Target, a bacterial four helix bundle protein: MNNKYSDLEERTEKFSLSVRDFCFSLKKDIINNEYIKQLIRAAGSIGANYIEANDGLGNKDKKMKIRISKKEAKESAYWLKHLLVNESGDAEKKRHELISEANQLVLIFASILRKLDD

Starting minibinder: NKEELLDEIEELMLEIAEEADKKKIDFKEIDKKKKKIRELYDEYEKNGGDPDNPRLKKIIKKLAKIIKKILDNSDDEFDEYFDQ

A model of the two together, with the target as the first chain:
């Protein structure tokens, strides 16, 4: 019953929750706190727009929502790159894992968009 | 001193805001200034600066909003930057 689009909905949800949990684990830092607000919003928007793309009524609306999901994944990677964390600790490892996942989501959405352009 | 450090942080934030108005956004220059702001903030705290200082909070909040606005309005430049 699952297809790659259902799996992607779950994957984007898992990414958003992992970002949230990671951000909650960080020590308070006035600069990081402002970047965290932007990151959490962007990460949550990836899946939200993808779910709407799958529920959309037309191909034009679907493409627009996928482009938004792709942009929000790029933005998530940007904010993650600019967070300051403990360089030698578990937080640094987790930050790199999340950046890698965000980059993979960008590639997946780019692939979907290419298929929709045909 | 602490006040001078806040002055420097604010000047860099305003330079990032000015970059946002240019015909072609240079994200590498923005990143460079953001890194300098982080360094100045670390110096501010090291010298006993209050992280709850209202002026500091306003500067950092405005910085984050400016950067988000740049990201929202600079798709082509951001795509080029991201792909590097």
């Amino acid at each position: 019953m699952n297809n790659k689009y259902s799996d992607l909905e779950e994957r984007t949800e898992k990414f958003s929750l992992s970002v949230r949990d990671f951000c909650f684990s960080l020590k308070k830092d006035i600069i990081n706190n402002e970047y965290i607000k932007q990151l959490i919003r962007a990460a949550g928007s990836i899946g939200a727009n993808y779910i709407e793309a799958n529920d959309g009524l037309g191909n034009k609306d679907k493409k627009m929502k996928i482009r938004i999901s792709k942009k929000e994944a790029k933005e998530s990677a940007y904010w993650l790159k600019h967070l300051l964390v403990n360089e030698s600790g578990d937080a640094e490892k987790k930050r790199h894992e999340l950046i890698s996942e965000a980059n993979q989501l960008v590639l997946i959405f780019a692939s979907i968009l290419r298929k929709l352009d045909d | 001193n602490k006040e001078e450090l806040l002055d420097e942080i604010e000047e860099l934030m305003l330079e990032i805001a000015e970059e946002a108005d240019k015909k072609k956004i240079d994200f590498k220059e923005i990143d460079k200034k953001k890194k300098k702001i982080r360094e100045l903030y670390d110096e501010y705290e090291k010298n006993g600066g209050d992280p709850d200082n209202p002026r500091l909070k306003k500067i950092i909040k405005k910085l984050a909003k400016i950067i988000k606005k740049i990201l929202d309005n600079s798709d082509d430049e951001f795509d080029e930057y991201f792909d590097q």

All structures and effects on binding described here are computed predictions, not measurements.

## Round 1

The first swaps are Y41→M + I60→Y. Binder Y41 rests against target I30 and I31, and binder I60 against target I31 and E34. The variant greatly underperforms the starting design in silico, which remains the incumbent. No reliable binding mode emerges; losing one ring or crowding in another may spoil the fit around the target's isoleucines.

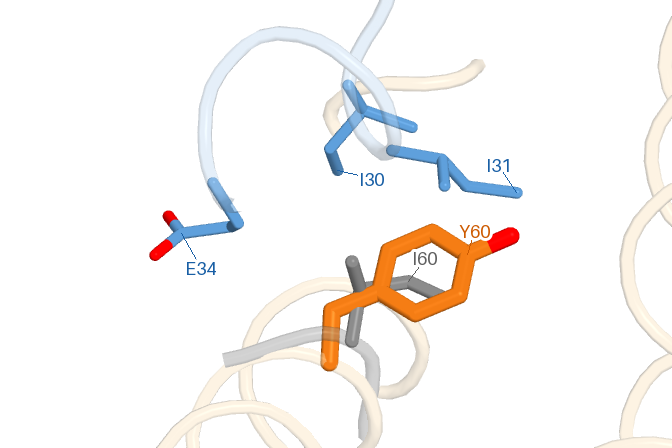
I60→Y overlaid on the earlier pose near target I30, I31 and E34, with the old side chain gray, the new one orange and target residues blue. Each close-up shows one of several predicted models, with close polar atoms joined by dashes; the text goes by what most predictions agree on, which may be fewer bonds.

## Round 2

In D31→A + K34→T, both original residues hydrogen-bond to target H82, and K34 also meets target Y35 and hydrogen-bonds to Y78. In silico, the pair underperforms by a wide margin. A31 only grazes target H82, and T34 target Y35, although binder F82 gains target N103. The shorter side chains probably cannot span the gap.

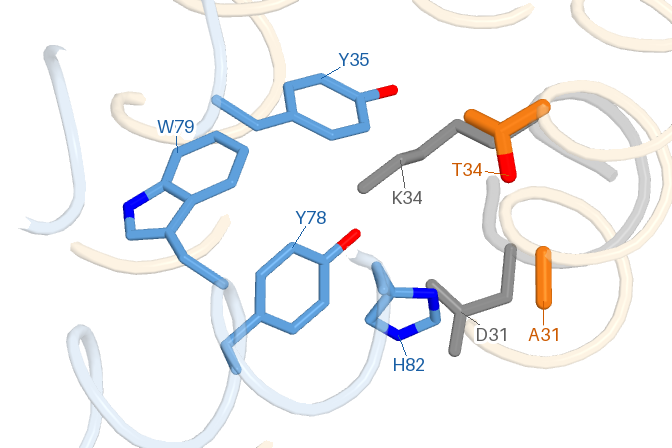
K34→T + D31→A beside target Y35, Y78, W79 and H82.

## Round 3

D72→P + F78→R replaces an aspartate near the like-charged target E75 and a ring lying against target K74 and Y78. This design underperforms severely in silico and cannot be placed with confidence. Proline may distort binder helix 3, and arginine may be repelled by target K74.

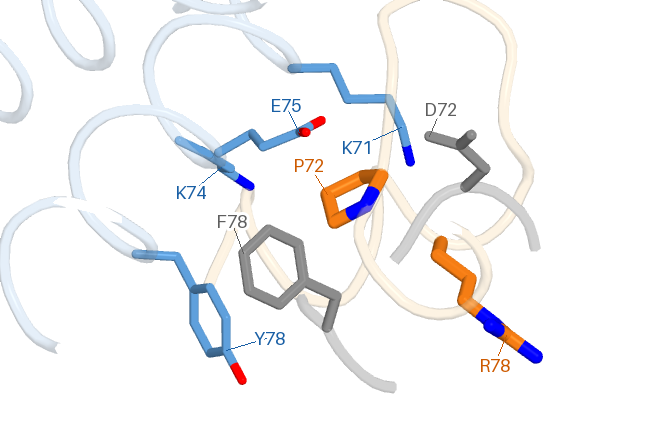
F78→R + D72→P overlaid on the earlier pose, with target K71, K74, E75 and Y78.

## Round 4

E45→I + F78→L alters a helix 2 glutamate with no lasting target contact and the same ring against target K74 and Y78. The variant outperforms the incumbent in silico, and both swaps are carried forward. I45 stays off the interface, and L78 only brushes the ring's former partners. Binder F27 gains target Y78, Y41 gains target D29, and D75 forms a salt bridge to target K74, while binder F82 loses target K74 and V106. The binder may settle more favorably, but neither swap can be credited alone.

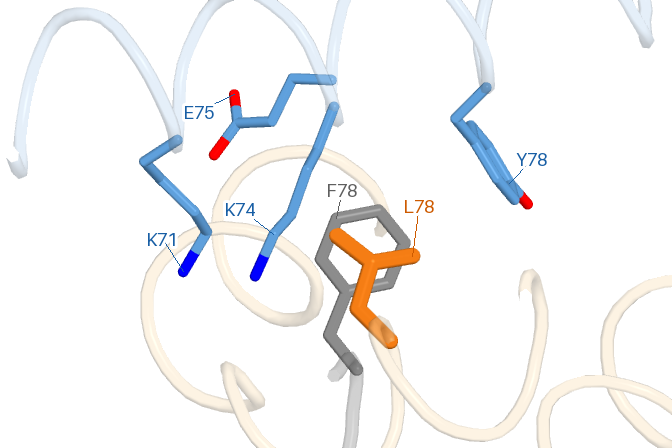
F78→L among target K71, K74, E75 and Y78.

## Round 5

Next comes I37→T + I67→V. Binder I37 scarcely reaches target I31, whereas I67 sits against target Y78 and W79. Performance in silico is about level with the incumbent, which is retained. Both new residues keep those contacts, and binder D72 adds a backbone hydrogen bond with target E75. Valine appears large enough for this aromatic patch.

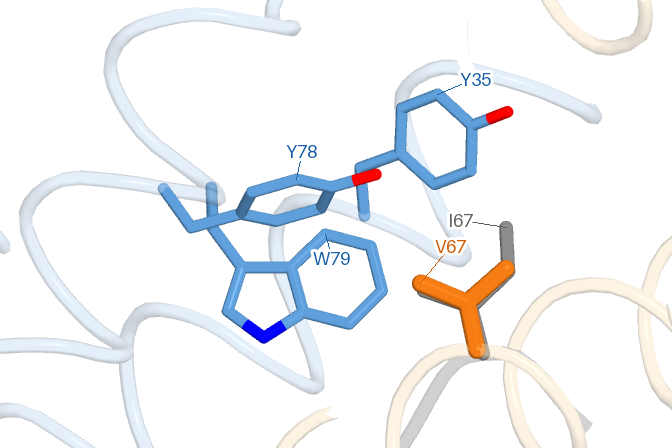
I67→V beside target Y35, Y78 and W79.

## Round 6

The swaps are R38→Y + L71→I. Binder R38 forms a salt bridge with target D29, hydrogen-bonds to N32 and contacts I31 and L84. Binder L71 lies against target E75, Y78 and W79, with a backbone hydrogen bond to K71. The result heavily underperforms in silico, leaving its placement uncertain. Tyrosine cannot supply the charge pair, and β-branched isoleucine may fit the leucine site poorly.

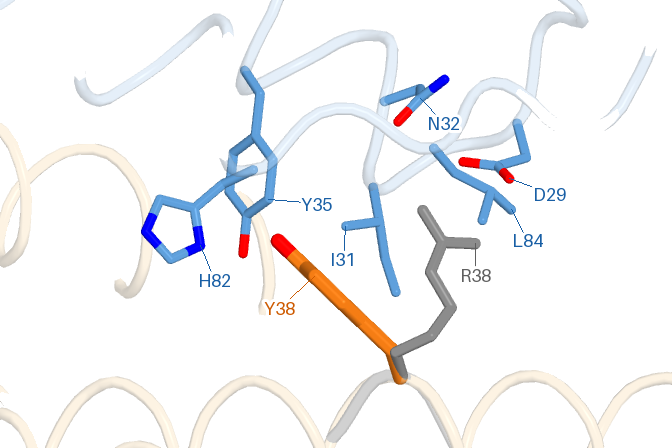
R38→Y overlaid on the earlier pose near target D29, I31, N32 and L84.

## Round 7

D31→L + F82→V exchanges a hydrogen-bond partner of target H82 and a ring that now touches target A77 and Y78. It underperforms sharply in silico, with no dependable complex. Leucine's inability to hydrogen-bond is a plausible cause, though the smaller valine may contribute.

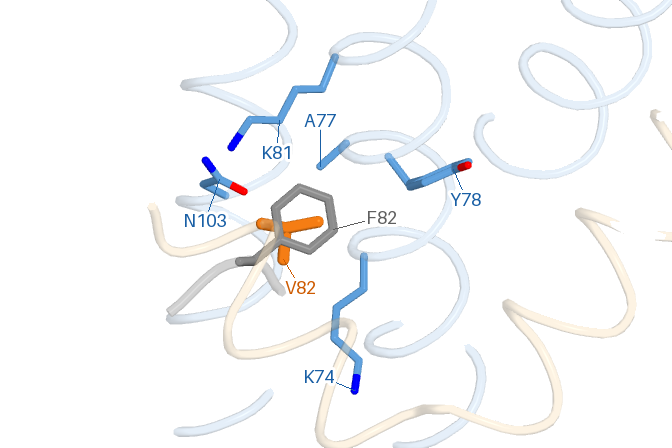
F82→V near target K74, A77, Y78 and K81.

## Round 8

In I60→K + Y81→D, the isoleucine contacts target I30, I31 and E34, while the tyrosine contacts target Y78 and K81 and hydrogen-bonds to H82. The incumbent far outperforms this variant in silico. Its binding mode is unresolved, perhaps because both swaps put charges where nonpolar surfaces met.

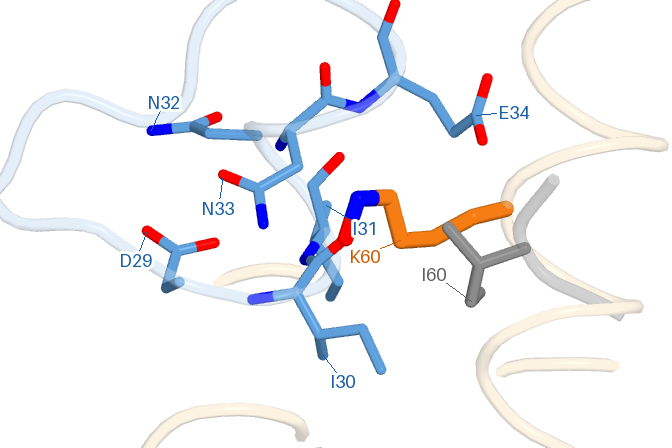
I60→K beside target I30, I31 and E34.

## Round 9

D31→H + F82→W again changes the aspartate bonded to target H82 and the ring on target A77 and Y78. In silico it greatly underperforms, and no trustworthy placement results. Histidine gives up the negative charge, and either larger side chain could crowd the interface.

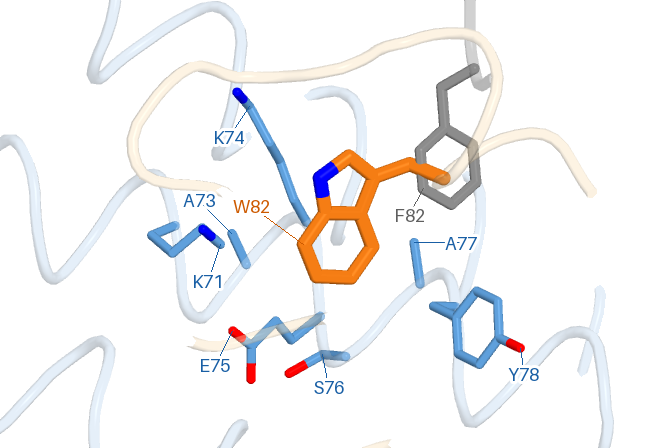
F82→W overlaid on the earlier pose near target K74, A77 and Y78.

## Round 10

With K57→W + L71→G, binder helix 3 changes at its contacts with target I30 and with target E75, Y78 and W79, respectively. The design underperforms drastically in silico and has no well-defined pose. Glycine removes a nonpolar side chain and tends to weaken helices, which may explain this, although the bulky tryptophan cannot be excluded.

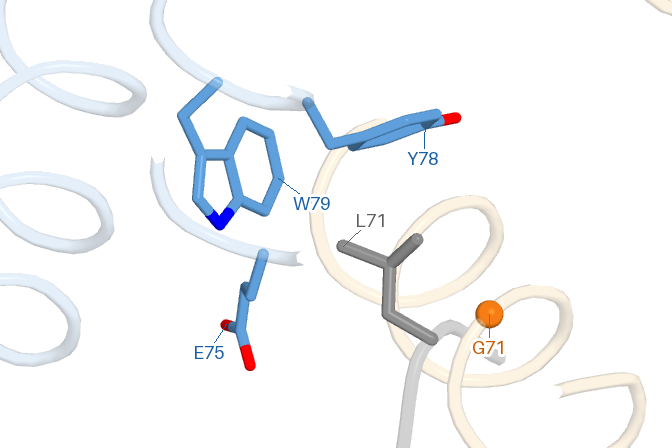
L71→G facing target E75, Y78 and W79.

## Round 11

L56→V + K61→R involves residues touching target I30 and E34, respectively. The variant underperforms in silico. Both contacts persist, but binder R38 loses target L84 and binder Y41 loses target D29. These helix 3 swaps may therefore shift how neighboring helix 2 meets the target.

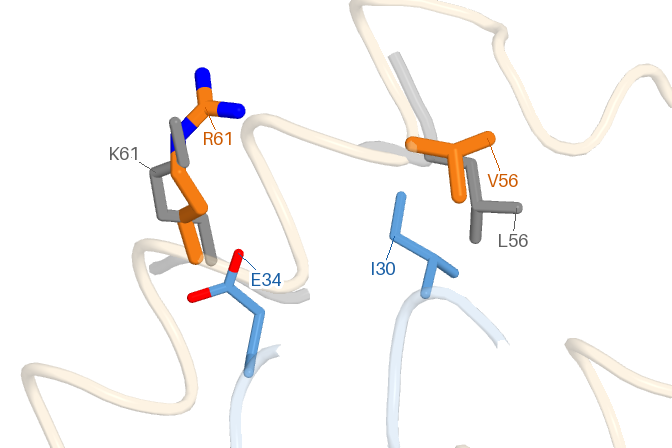
K61→R + L56→V with target I30 and E34.

## Round 12

I67→V + D83→N trims the isoleucine on target Y78 and W79 and neutralizes an aspartate lacking any steady target partner. This combination strongly underperforms in silico, and its pose is uncertain. Since valine is tolerated in round 5, suspicion falls on D83→N or the pairing, but the contacts offer no explanation.

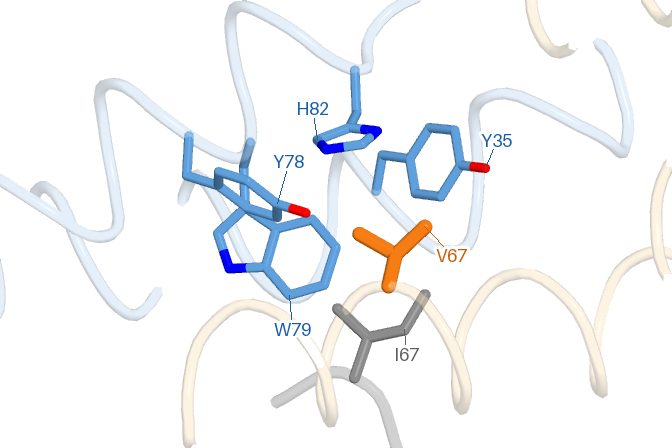
I67→V near target Y35, Y78, W79 and H82.

## Round 13

F27→I + F82→S removes two binder rings that touch target Y78, the second also touching A77. The design underperforms by a large margin in silico, without a credible docking position. Reduced nonpolar cover around target Y78 is a possible reason.

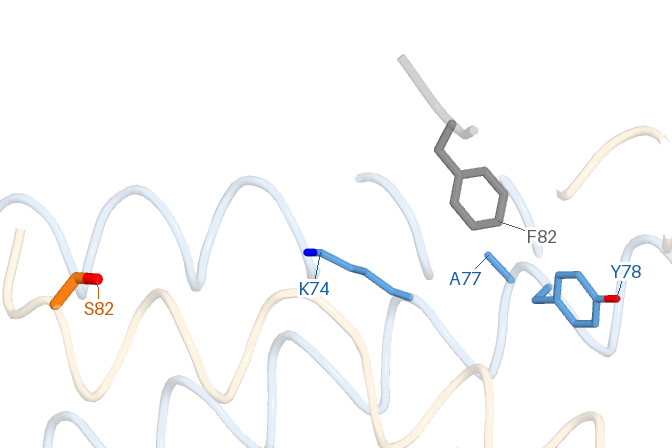
F82→S overlaid on the earlier pose, with target K74, A77 and Y78.

## Round 14

In I67→L + D75→N, the isoleucine meets target Y78 and W79, and the aspartate forms salt bridges with target K71 and K74. In silico, the variant underperforms severely. L67 adds target Y35 and H82 and a backbone hydrogen bond with Y78, while N75 has no stable partner. Binder K68 gains target E75 and W79 but nears the like-charged K71; binder F27 and D31 lose target Y78 and H82, respectively. The lost interactions seem to outweigh the added ones.

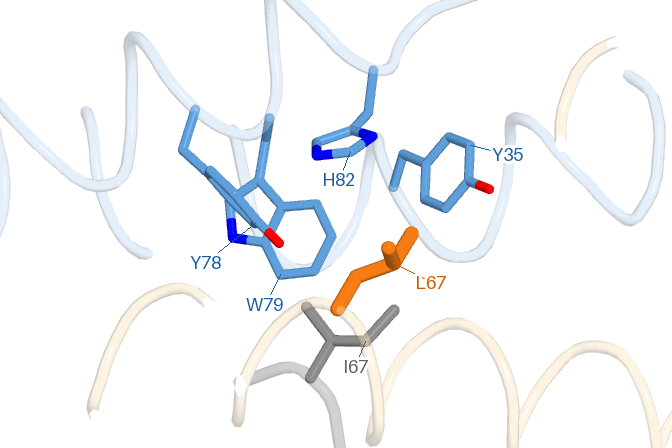
I67→L among target Y35, Y78, W79 and H82.

## Round 15

K34→M + I67→V replaces a lysine that touches target Y35 and hydrogen-bonds to Y78 and H82, along with the isoleucine on target Y78 and W79. The pair outperforms the incumbent in silico and takes its place. M34 nestles against target Y35, Y78 and H82, and V67 keeps both aromatic partners. Binder D31 gains a hydrogen bond to target Y78, and D72 a salt bridge to target K71. Binder L71 and D75 lose their bonds to that lysine, and Y81 its bond to target H82. Methionine probably suits the aromatic cluster by offering reach without charge, unlike the short threonine of round 2, though it is not tested alone.

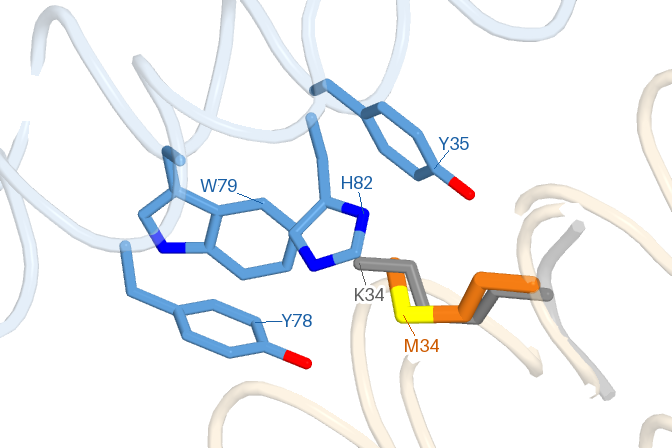
K34→M among target Y35, Y78, W79 and H82.

## Round 16

D75→Q + F82→T alters a salt bridge to target K74 and the ring on target A77 and Y78. The variant roughly matches the incumbent in silico and is not adopted. Q75 touches target K71 and hydrogen-bonds to K74 and E75, whereas T82 makes no consistent contact. Either the new polar contacts offset the missing ring, or the ring matters less than rounds 7, 9 and 13 might suggest.

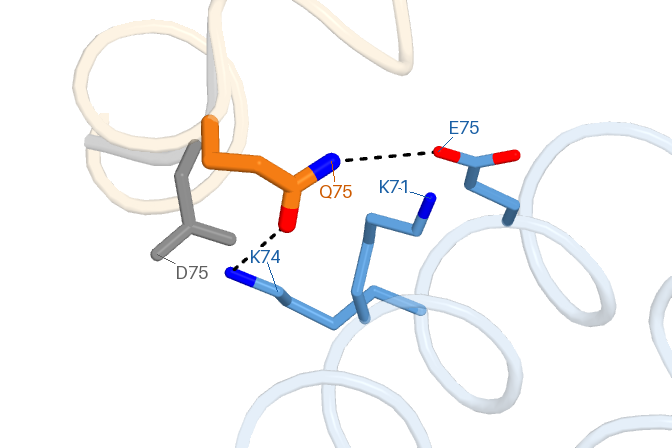
D75→Q beside target K71, K74 and E75.

## Round 17

In V67→W + Y81→D, the valine abuts target Y78 and W79, and the tyrosine lies along target Y78 and K81, hydrogen-bonding to the latter. The variant heavily underperforms in silico, with no reliable pose. Tryptophan is probably too large for the valine site, and aspartate lacks the tyrosine's broad contact surface.

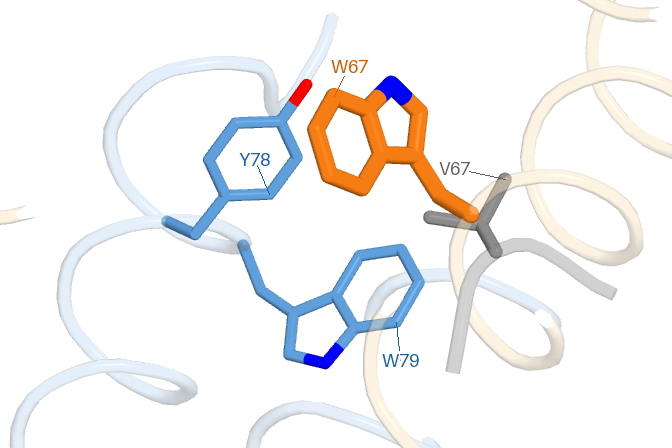
V67→W facing target Y78 and W79.

## Round 18

K57→M + L71→N revisits the lysine on target I30 and the leucine on target E75, Y78 and W79. In silico, the incumbent far outperforms this design, whose position on the target is unclear. Polar asparagine is likely a poor match for the aromatic rings, consistent with the other L71 variants, although each carries a second swap.

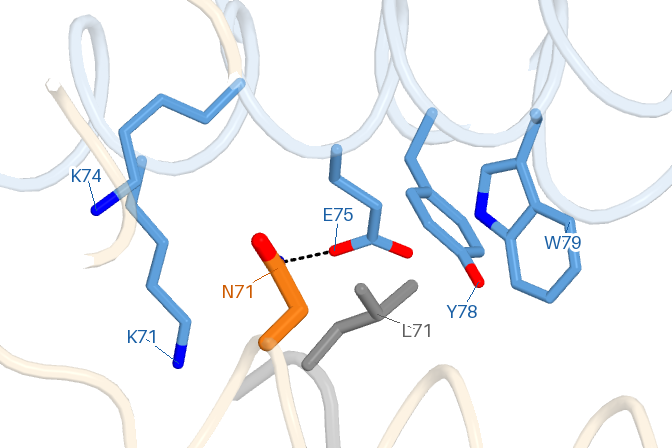
L71→N near target E75, Y78 and W79.

## Round 19

Y41→F + L78→F removes the hydroxyl from a ring on target D29, I30 and I31 and restores phenylalanine where leucine touches target K74. The variant performs about equally in silico, so the incumbent stays. F41 keeps the same partners, suggesting that the hydroxyl is dispensable, and F78 meets target K74, E75 and Y78. Binder F82 regains target V106, F27 loses target Y78, and the bonds to target K71 and K74 rearrange. These gains and losses may cancel.

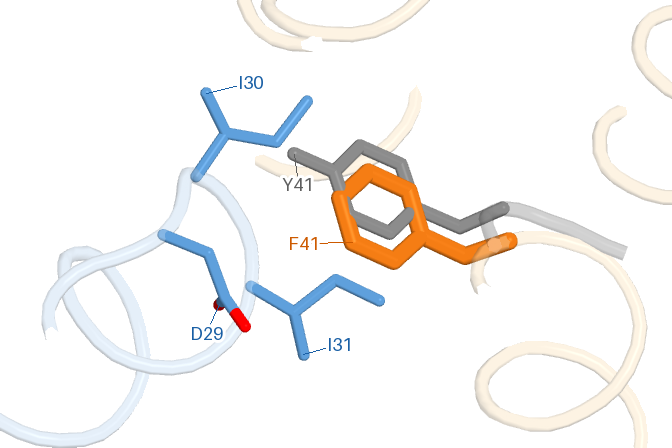
Y41→F beside target D29, I30 and I31.

## Final design

The best design comes from round 15 and carries K34→M + E45→I + I67→V + F78→L. It far outperforms the starting design in silico, and its interface is predicted with confidence.

Final sequence: NKEELLDEIEELMLEIAEEADKKKIDFKEIDKKMKKIRELYDEYIKNGGDPDNPRLKKIIKKLAKIVKKILDNSDDELDEYFDQ

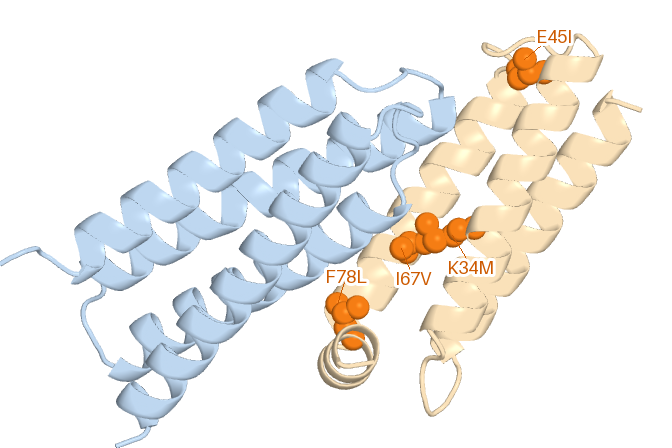
The final complex, with the target pale blue, the binder pale orange and side chains that differ from the start shown as orange spheres.

## What the predictions favor

Because swaps come in pairs, preferences at single positions are inferences. The predictions favor nonpolar cover over the target's Y35, Y78, W79 and H82: a long, uncharged methionine at binder position 34, compact valine or isoleucine at 67, and leucine at 71, flanked by the binder's F27 and Y81 rings. A second patch, around target I30 and I31, suits binder L56, I60 and an aromatic residue at 41.

Polar contacts border these patches. Binder D31 hydrogen-bonds to target Y78 and H82 and pairs with K81, binder R38 pairs with target D29, and binder D72, D75 and D79 face target K71 and K74. There is some latitude in binder helix 4, where position 78 accepts leucine or phenylalanine, and glutamine at 75 is tolerated together with threonine at 82.

The predictions disfavor designs that shorten binder residues 31 and 34 together, remove the charge at 31 or 38, introduce charge at 60 or 81, place leucine or tryptophan at 67, replace L71, or put proline or glycine near the end of helix 3.